Reshaping a nanobody's interface with SixA

The starting design is a nanobody (VHH) modelled against the phosphohistidine phosphatase SixA from Verrucomicrobiota, where it sits mainly on surface loops.

Target sequence: MHLYLIRHAHALDGDDDVVRPLSPKGRKQIRAVGKWLRDTGAFEAVEIWHSPLRRAEETAKFLARRLKSKARLTDVGGLRPDDAADSIYKKLHQLRHPVALVGHEPHLSALASLLVAGESVPARFVFKKCSVLRLDRIDGVWAVRWQISPELV

Starting nanobody: QVQLVESGGGVVQAGGSLRLSCAASGSISRIYEMAWYRQAPGNVRRLVAAILYSTGETNYEDSVRGRFTISRDNAENTVSLQMNSLKPEDTAIYYCNVLTFNGKRDEITESWGQGTQVTVSS

Predicted structure:
């Protein structure tokens, strides 16, 4: 099973955190990452889960469009910045198909650490905005395949 | 930009207790986690305990599990380590560590305290 952990792209400042949209910088980040993923064929997710925060939703939508992906986009509970990693961890145990998650720090670092190392703390991963971490589940073990960020591609 | 001040170290007999405290100050936008590390003479700095600031989830080194308790106290940006049933092997310099999000930076940043000595005599 292929899993993609994606931190939302750069967003504009604003008084209402829930509705902060992506910035022009964030859209440029998505174009760079999307190009790399498309050129390499590395993105195989059939479903994209995203947090309800606008910047995560927009990251999911713009990335899917850039990739010409037919993945279903779903607003999934448990992906907010301060949610416990265990909620998504449990949901992932039941999945058999490739999925991407668009979320936030510190949740993504905690989730990745829980999957790979069995403990959500201390942090073992650094997620820059619009970065993508690919994990593969092989015989019940989560292994790191690669991590990219916009400035590397 | 983040300053950490540890307190509560000292000398104690084996079987005794100490409580360490760490206060973070300065330009703190968001704390991701706080942790205690320790370093005995001639050894590398090793994790003792860590706590996720948002959820309160914890992790402990195996040798201290059940004896030490990390907690966030009522003071914002403060973490404590209750150390019970202390052993001579717990003798070390204890360091506070903080991971923060800087809203203007595109990454988590790490800050360390100066350290506080814990000495456990037999």
């Amino acid at each position: 099973m292929h899993l993609y952990l994606i931190r939302h792209a750069h967003a504009l400042d604003g008084d209402d955190d829930v509705v902060r949209p992506l910035s022009p910088k964030g859209r440029k980040q998505i174009r760079a990452v999307g190009k790399w993923l498309r050129d390499t064929g590395a993105f195989e997710a059939v479903e994209i889960w995203h947090s309800p925060l606008r910047r995560a939703e927009e990251t999911a939508k713009f990335l899917a469009r850039r990739l010409k992906s037919k993945a279903r986009l779903t607003d999934v509970g448990g992906l907010r910045p301060d949610d416990a990693a265990d909620s998504i961890y449990k949901k992932l145990h039941q999945l058999r198909h490739p999925v991407a998650l668009v979320g936030h720090e510190p949740h993504l670092s905690a989730l990745a650490s829980l999957l790979v190392a069995g403990e959500s703390v201390p942090a073992r991963f650094v997620f820059k905005k619009c970065s993508v971490l690919r994990l593969d589940r092989i015989d019940g073990v989560w292994a790191v395949r690669w991590q990219i960020s916009p400035e590397l591609v | 930009q983040v300053q950490l001040v540890e307190s509560g170290g000292g000398v104690v007999q084996a079987g005794g207790s100490l409580r360490l405290s760490c206060a973070a100050s300065g330009s703190i936008s968001r704390i991701y986690e706080m942790a205690w590390y320790r370093q005995a003479p001639g050894n590398v700095r090793r994790l003792v305990a860590a706590i996720l600031y948002s959820t309160g989830e914890t992790n402990y080194e195996d040798s201290v599990r059940g004896r030490f308790t990390i907690s966030r106290d009522n003071a914002e940006n403060t973490v404590s380590l209750q150390m019970n049933s202390l052993k001579p092997e717990d003798t070390a310099i204890y360091y506070c560590n903080v991971l923060t999000f800087n809203g203007k930076r595109d990454e988590i940043t790490e800050s360390w305290g100066q350290g506080t000595q814990v000495t456990v005599s037999s």

All structures and binding outcomes here are predictions, with no measurements behind them. Residues are numbered sequentially along each chain, not by an antibody scheme, and belong to the nanobody unless marked as the target's.

Glu33 of CDR1, framework Leu47, and Leu52, Glu57 and Asn59 of CDR2 gather around the target's Glu119 to Ala123 loop, with its nonpolar Val121 and Pro122. Tyr32 rests on target Pro106. In CDR3, Phe101 lies against target Glu105, and Asp106 reaches a basic patch formed by target Arg7, Lys128 and Lys129. Each variant is compared with its parent, the best design up to that point.

1. The first variant combines Leu52Asn and Asp106Gln. Leu52 lies against target Val121, while Asp106 forms a salt bridge with target Arg7 and a hydrogen bond to the backbone of target Lys129. Predicted binding is much weaker, and the nanobody has no reliable placement. Losing a nonpolar contact, a charge pair or both could account for this.

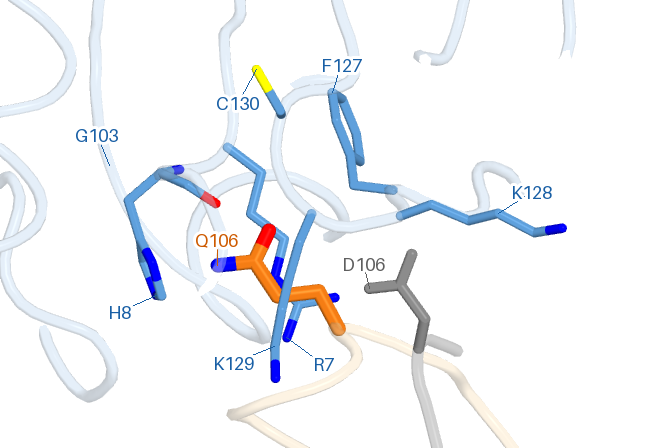
Asp106Gln is overlaid on the parent's pose near target Arg7, Lys128 and Lys129, with the old side chain gray, the new one orange and target residues blue. Dashes in these pictures mark polar contacts in a single prediction; the text counts only contacts that most of the models share.

2. Leu52Lys comes with Thr58Ile. Both original residues meet target Val121, although Thr58 only grazes it. The variant ranks far worse, and its position on the target is uncertain. A charged lysine probably makes a poor neighbour for valine, but the isoleucine may share the blame.

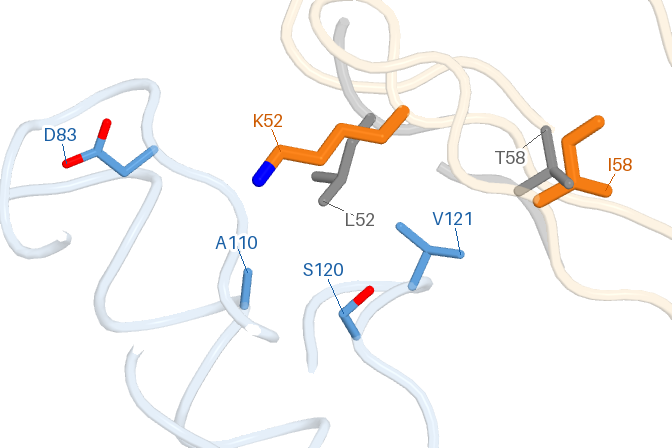
Leu52Lys and Thr58Ile are shown with target Asp83, Ala110, Ser120 and Val121.

3. Tyr32Leu and Glu33Lys alter CDR1. Tyr32 contacts target Pro106, and Glu33 lies across target Val121 and Pro122 while hydrogen bonding to the backbone of target Ala123. Predicted affinity falls sharply, and no dependable pose emerges. Lysine cannot accept a hydrogen bond as glutamate does, and leucine lacks tyrosine's flat ring, so either change could be costly.

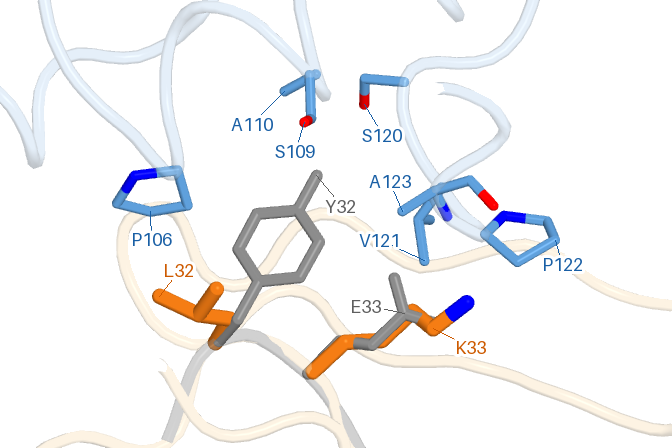
Tyr32Leu and Glu33Lys are overlaid on the parent's pose near target Pro106, Val121, Pro122 and Ala123.

4. Arg30Asn and Thr58Val replace residues that only brush target Glu105 and Val121, respectively. This variant ranks worse and cannot be placed with confidence. Such light contacts do not explain the loss.

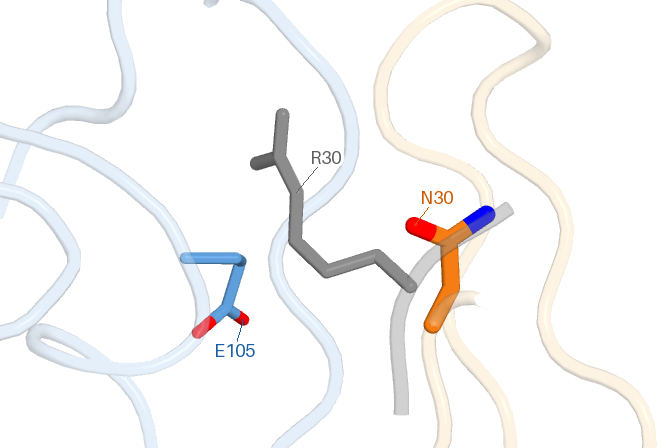
Arg30Asn is shown with target Glu105.

5. Thr58Phe enlarges a residue at the fringe of target Val121, and Asp106Arg reverses the charge paired with target Arg7. The modelled interface deteriorates severely, leaving no trustworthy pose. Repulsion from the target's basic patch is a likely cause, and the bulky phenylalanine may add to it.

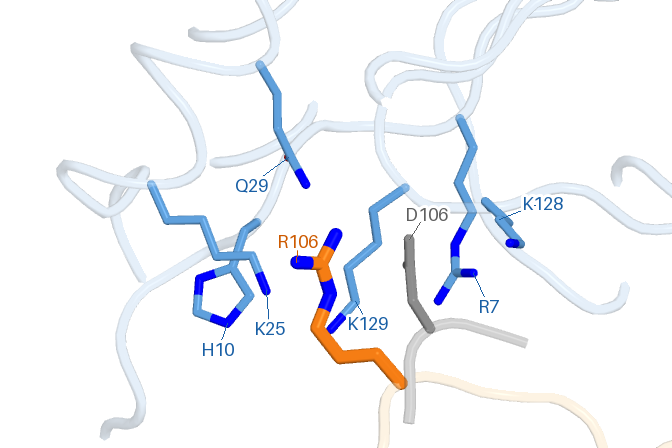
Asp106Arg is overlaid on the parent's pose near target Arg7, Lys128 and Lys129.

6. Leu52Ala and Asn59Ser shorten two side chains that touch target Val121. Asn59 also hydrogen bonds to that valine's backbone and contacts target Glu119. Predicted affinity rises, and both changes are carried forward. Ala52 now just skims target Val121, while Ser59 rests on it and hydrogen bonds to target Glu119. Ala50 meets target Pro122, Glu57 meets target Val121, and Asp106 gains a salt bridge with target Arg20, though Ser54 leaves target Asp82. The smaller side chains may together let CDR2 settle more closely around the target loop.

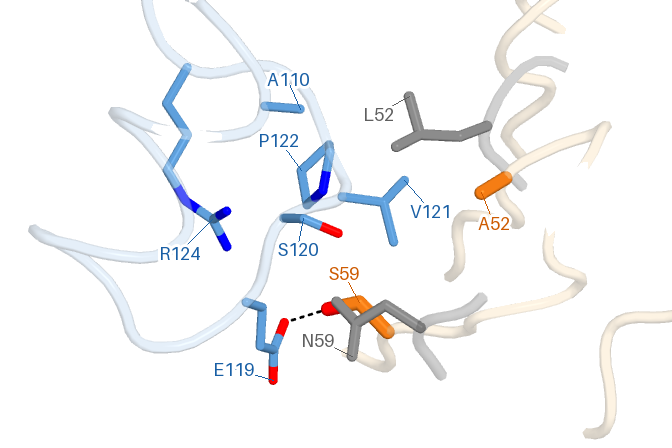
Leu52Ala and Asn59Ser are shown with target Glu119, Ser120, Val121 and Pro122.

7. The next variant carries Ser54Lys, Thr58Ser and Ile108Pro. In the parent, Ser54 has no lasting partner, Thr58 grazes target Val121, and Ile108 leans on target Glu105. The modelled interface improves, making this the new parent. The nanobody shifts, and Lys54 forms a salt bridge with target Asp82. Ser58 remains peripheral, and Pro108 makes no consistent contact. Ala50 gains target Val121 and Thr55 gains target Ala84, while some contacts lapse, including Phe101 with target Pro106. The new charge pair is a plausible source of the gain, but its effect cannot be separated from the other changes.

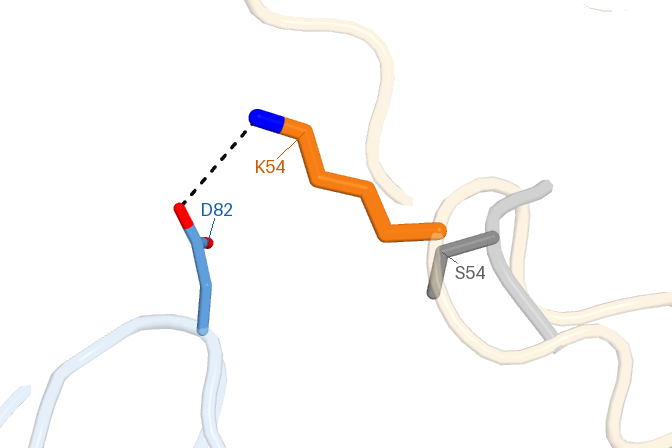
Ser54Lys is shown with target Asp82.

8. Ser59Tyr, Leu99Met and Phe101Val are made together. Ser59 hydrogen bonds to target Glu119 and the backbone of target Val121, Leu99 scarcely reaches target Ala123, and Phe101 lies on target Glu105. Predicted binding is far weaker, with no settled placement. Tyrosine may be too large for the serine's space, and valine may be too short to replace the phenylalanine ring.

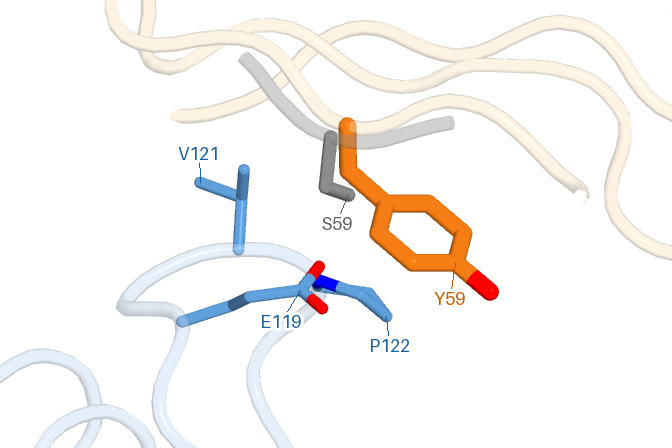
Ser59Tyr is shown with target Glu119, Val121 and Pro122.

9. Ser59Pro and Asp106Pro change two hydrogen-bonding positions. Ser59 bonds to target Glu119 and Val121. In this parent, Asp106 bonds through its own backbone to target Arg7, and also to the backbone of target Lys129. The variant ranks much worse, and its pose is unresolved. Proline has neither a polar side chain nor a backbone NH, and it restricts the chain's shape, so it could disrupt either site.

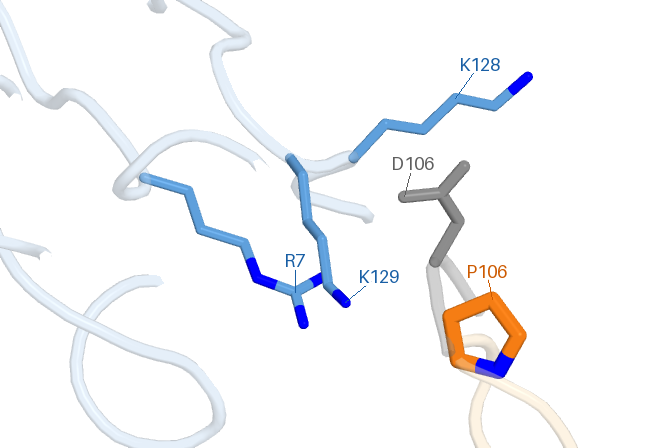
Asp106Pro is overlaid on the parent's pose beside target Arg7, Lys128 and Lys129.

10. Phe101Ser, Lys104Asn and Pro108Ile all lie in CDR3. Phe101 contacts target Glu105, Lys104 has a salt bridge with target Asp13 and a backbone hydrogen bond to target Lys129, and Pro108 has no regular partner. Predicted affinity falls. In a shifted pose, Ile108 regains target Glu105, but Ser101 loses steady contact and Asn104 only brushes the target. The bridge from Lys54 to target Asp82 disappears, as do bonds from the Gly103 and Arg105 backbones to target Arg7. These losses appear to outweigh the restored packing.

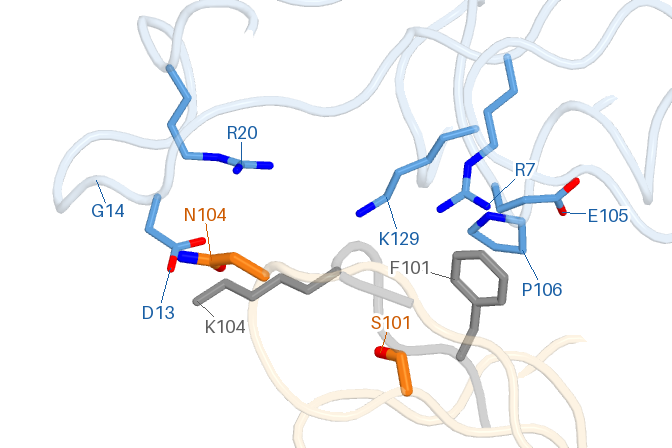
Phe101Ser and Lys104Asn are shown with target Arg7, Asp13, Glu105 and Lys129.

11. Ala50Val is paired with Ser58Thr, a return to the starting residue. Ala50 sits against target Val121 and Pro122, and Ser58 lightly touches that valine. Predicted binding is stronger, and both changes are kept. Val50 holds the same partners, and Thr58 stays marginal. Tyr32 gains contacts with target Ala110 and Val121 and a hydrogen bond to the backbone of target Ser120. Thr55 leaves target Ala84, and Ser59 retains only its bond to target Glu119. Valine probably fills the space over the nonpolar loop more fully, though threonine may contribute too.

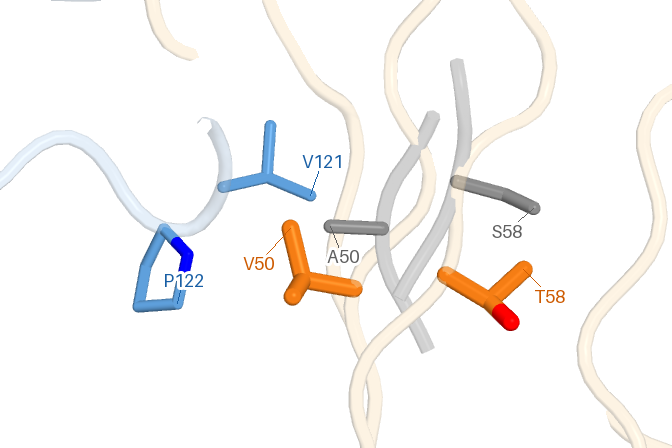
Ala50Val and Ser58Thr are shown with target Val121 and Pro122.

12. Glu33Asp, Ser59Gly and Asp106Thr involve all three CDRs. The original residues hydrogen bond to the target's Ala123 backbone, Glu119 and Lys129 backbone, respectively. Predicted affinity drops steeply, and the model finds no convincing arrangement. Aspartate may fall short of glutamate's reach, glycine lacks serine's hydroxyl, and threonine removes a negative charge beside the basic patch. Any of these could matter.

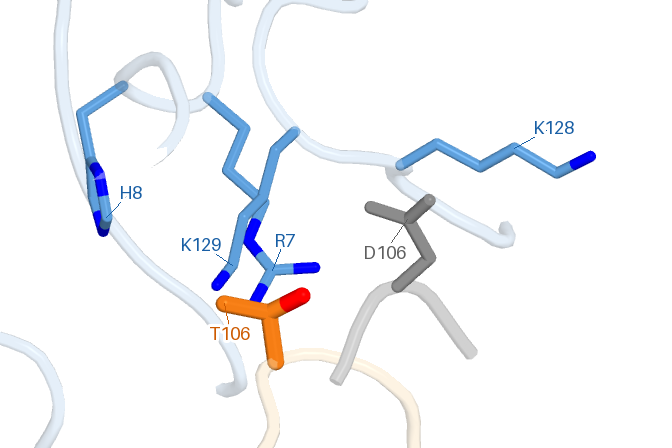
Asp106Thr is overlaid on the parent's pose near target Arg7, His8, Lys128 and Lys129.

13. Tyr32His accompanies Thr55Ser. Tyr32 now touches target Pro106, Ala110, Val121 and Ala123 and bonds to the backbone of target Ser120, whereas Thr55 has no persistent contact. The modelled interface deteriorates markedly. His32 keeps only target Pro106, and Ser55 remains unengaged. Phe101 also loses target Ser109, and Glu107 no longer rests on target Lys128. The histidine is the likelier cause, since its smaller, more polar ring seems unable to span the same surface.

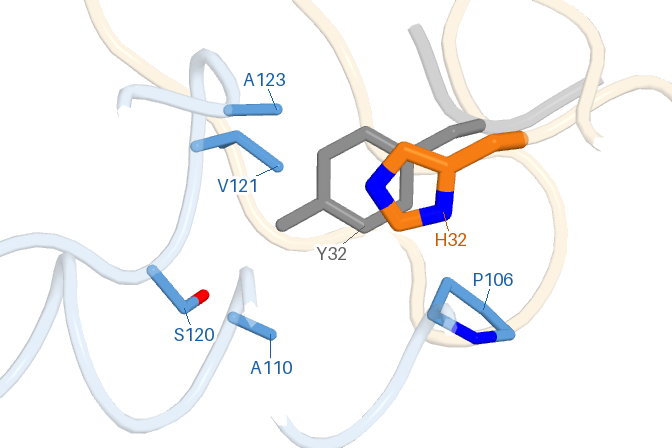
Tyr32His is shown with target Pro106, Ala110, Ser120, Val121 and Ala123.

14. Val50Ile and Pro108Ala exchange nonpolar residues. Val50 covers target Val121 and Pro122, and Pro108 in this parent lies against target Val126. The variant ranks far worse and lacks a reliable pose. Isoleucine may overfill a space that accommodates alanine or valine, or removing the proline may loosen CDR3.

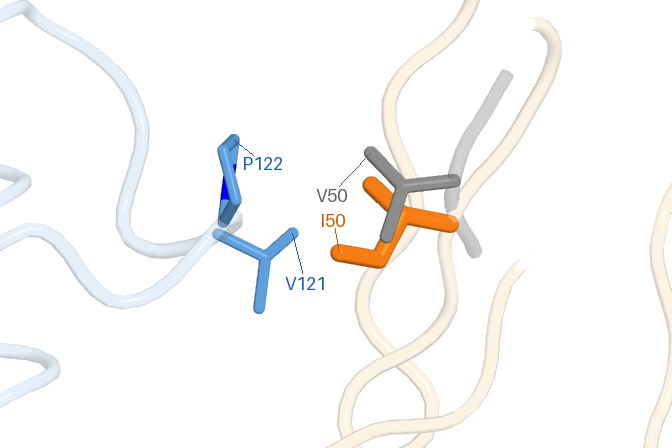
Val50Ile is shown with target Val121 and Pro122.

15. Glu57Tyr and Ser59Asp alter CDR2. Glu57 hydrogen bonds to the side chain and backbone of target Ser120 and touches target Val121, while Ser59 bonds to target Glu119. Predicted binding is much weaker, and the placement is uncertain. Aspartate would probably repel target Glu119, and tyrosine may fail to reproduce the bonds of Glu57.

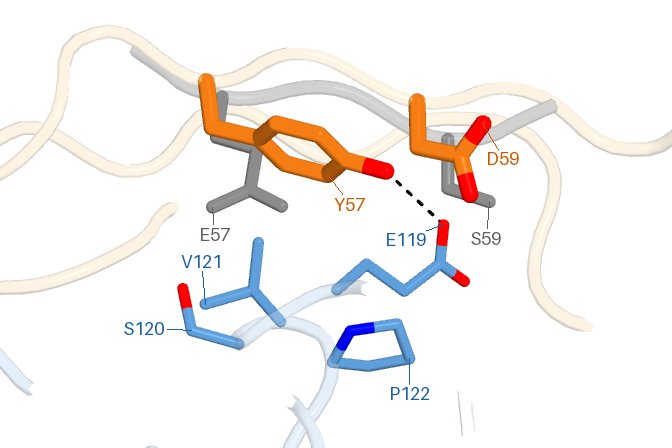
Glu57Tyr and Ser59Asp are shown with target Glu119, Ser120, Val121 and Pro122.

The best design overall is variant 11, which ranks far better than the start and has a confidently modelled interface. It carries Ala50Val, Leu52Ala, Ser54Lys, Asn59Ser and Ile108Pro, with position 58 back at threonine.

Final nanobody: QVQLVESGGGVVQAGGSLRLSCAASGSISRIYEMAWYRQAPGNVRRLVAVIAYKTGETSYEDSVRGRFTISRDNAENTVSLQMNSLKPEDTAIYYCNVLTFNGKRDEPTESWGQGTQVTVSS

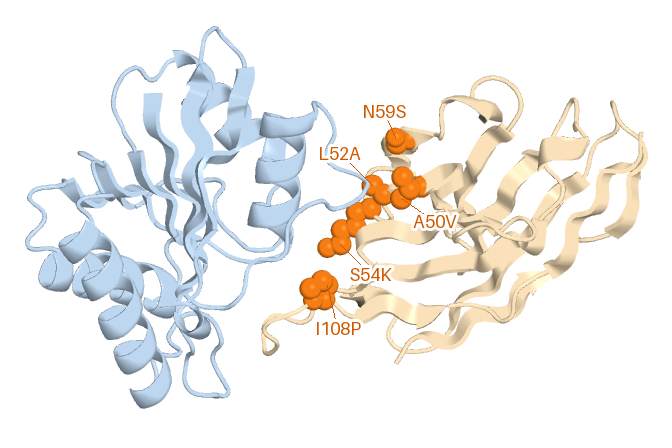
The final complex is shown with the target pale blue, the nanobody pale orange and the side chains that differ from the start as orange spheres.

Every variant combines changes, so the preferences of single positions are inferences. The predictions favor a close nonpolar fit around target Val121 and Pro122, supplied by Tyr32, Leu47 and Val50, with a small alanine at 52. They also favor hydrogen-bonding side chains around that core: Glu33 for the target's Ala123 backbone, Glu57 for target Ser120 and a compact Ser59 for target Glu119. A positive Lys54 complements target Asp82.

In CDR3, the predictions favor an aromatic Phe101 against target Glu105, Pro106 and Ser109, and Pro108 against target Val126. The backbone of residues 103 to 106 bonds to target Arg7 and Lys129, with acidic Asp106 beside this basic patch and Glu107 paired with target Lys128.

The changes to avoid, on these predictions, are polar or charged residues at 52, nonpolar ones at 58, smaller replacements for the aromatics at 32 and 101, growth beyond valine at 50, and loss of the serine at 59 or the acidic side chains at 33, 57 and 106. At 33, even the shorter aspartate appears only in a variant that ranks far worse.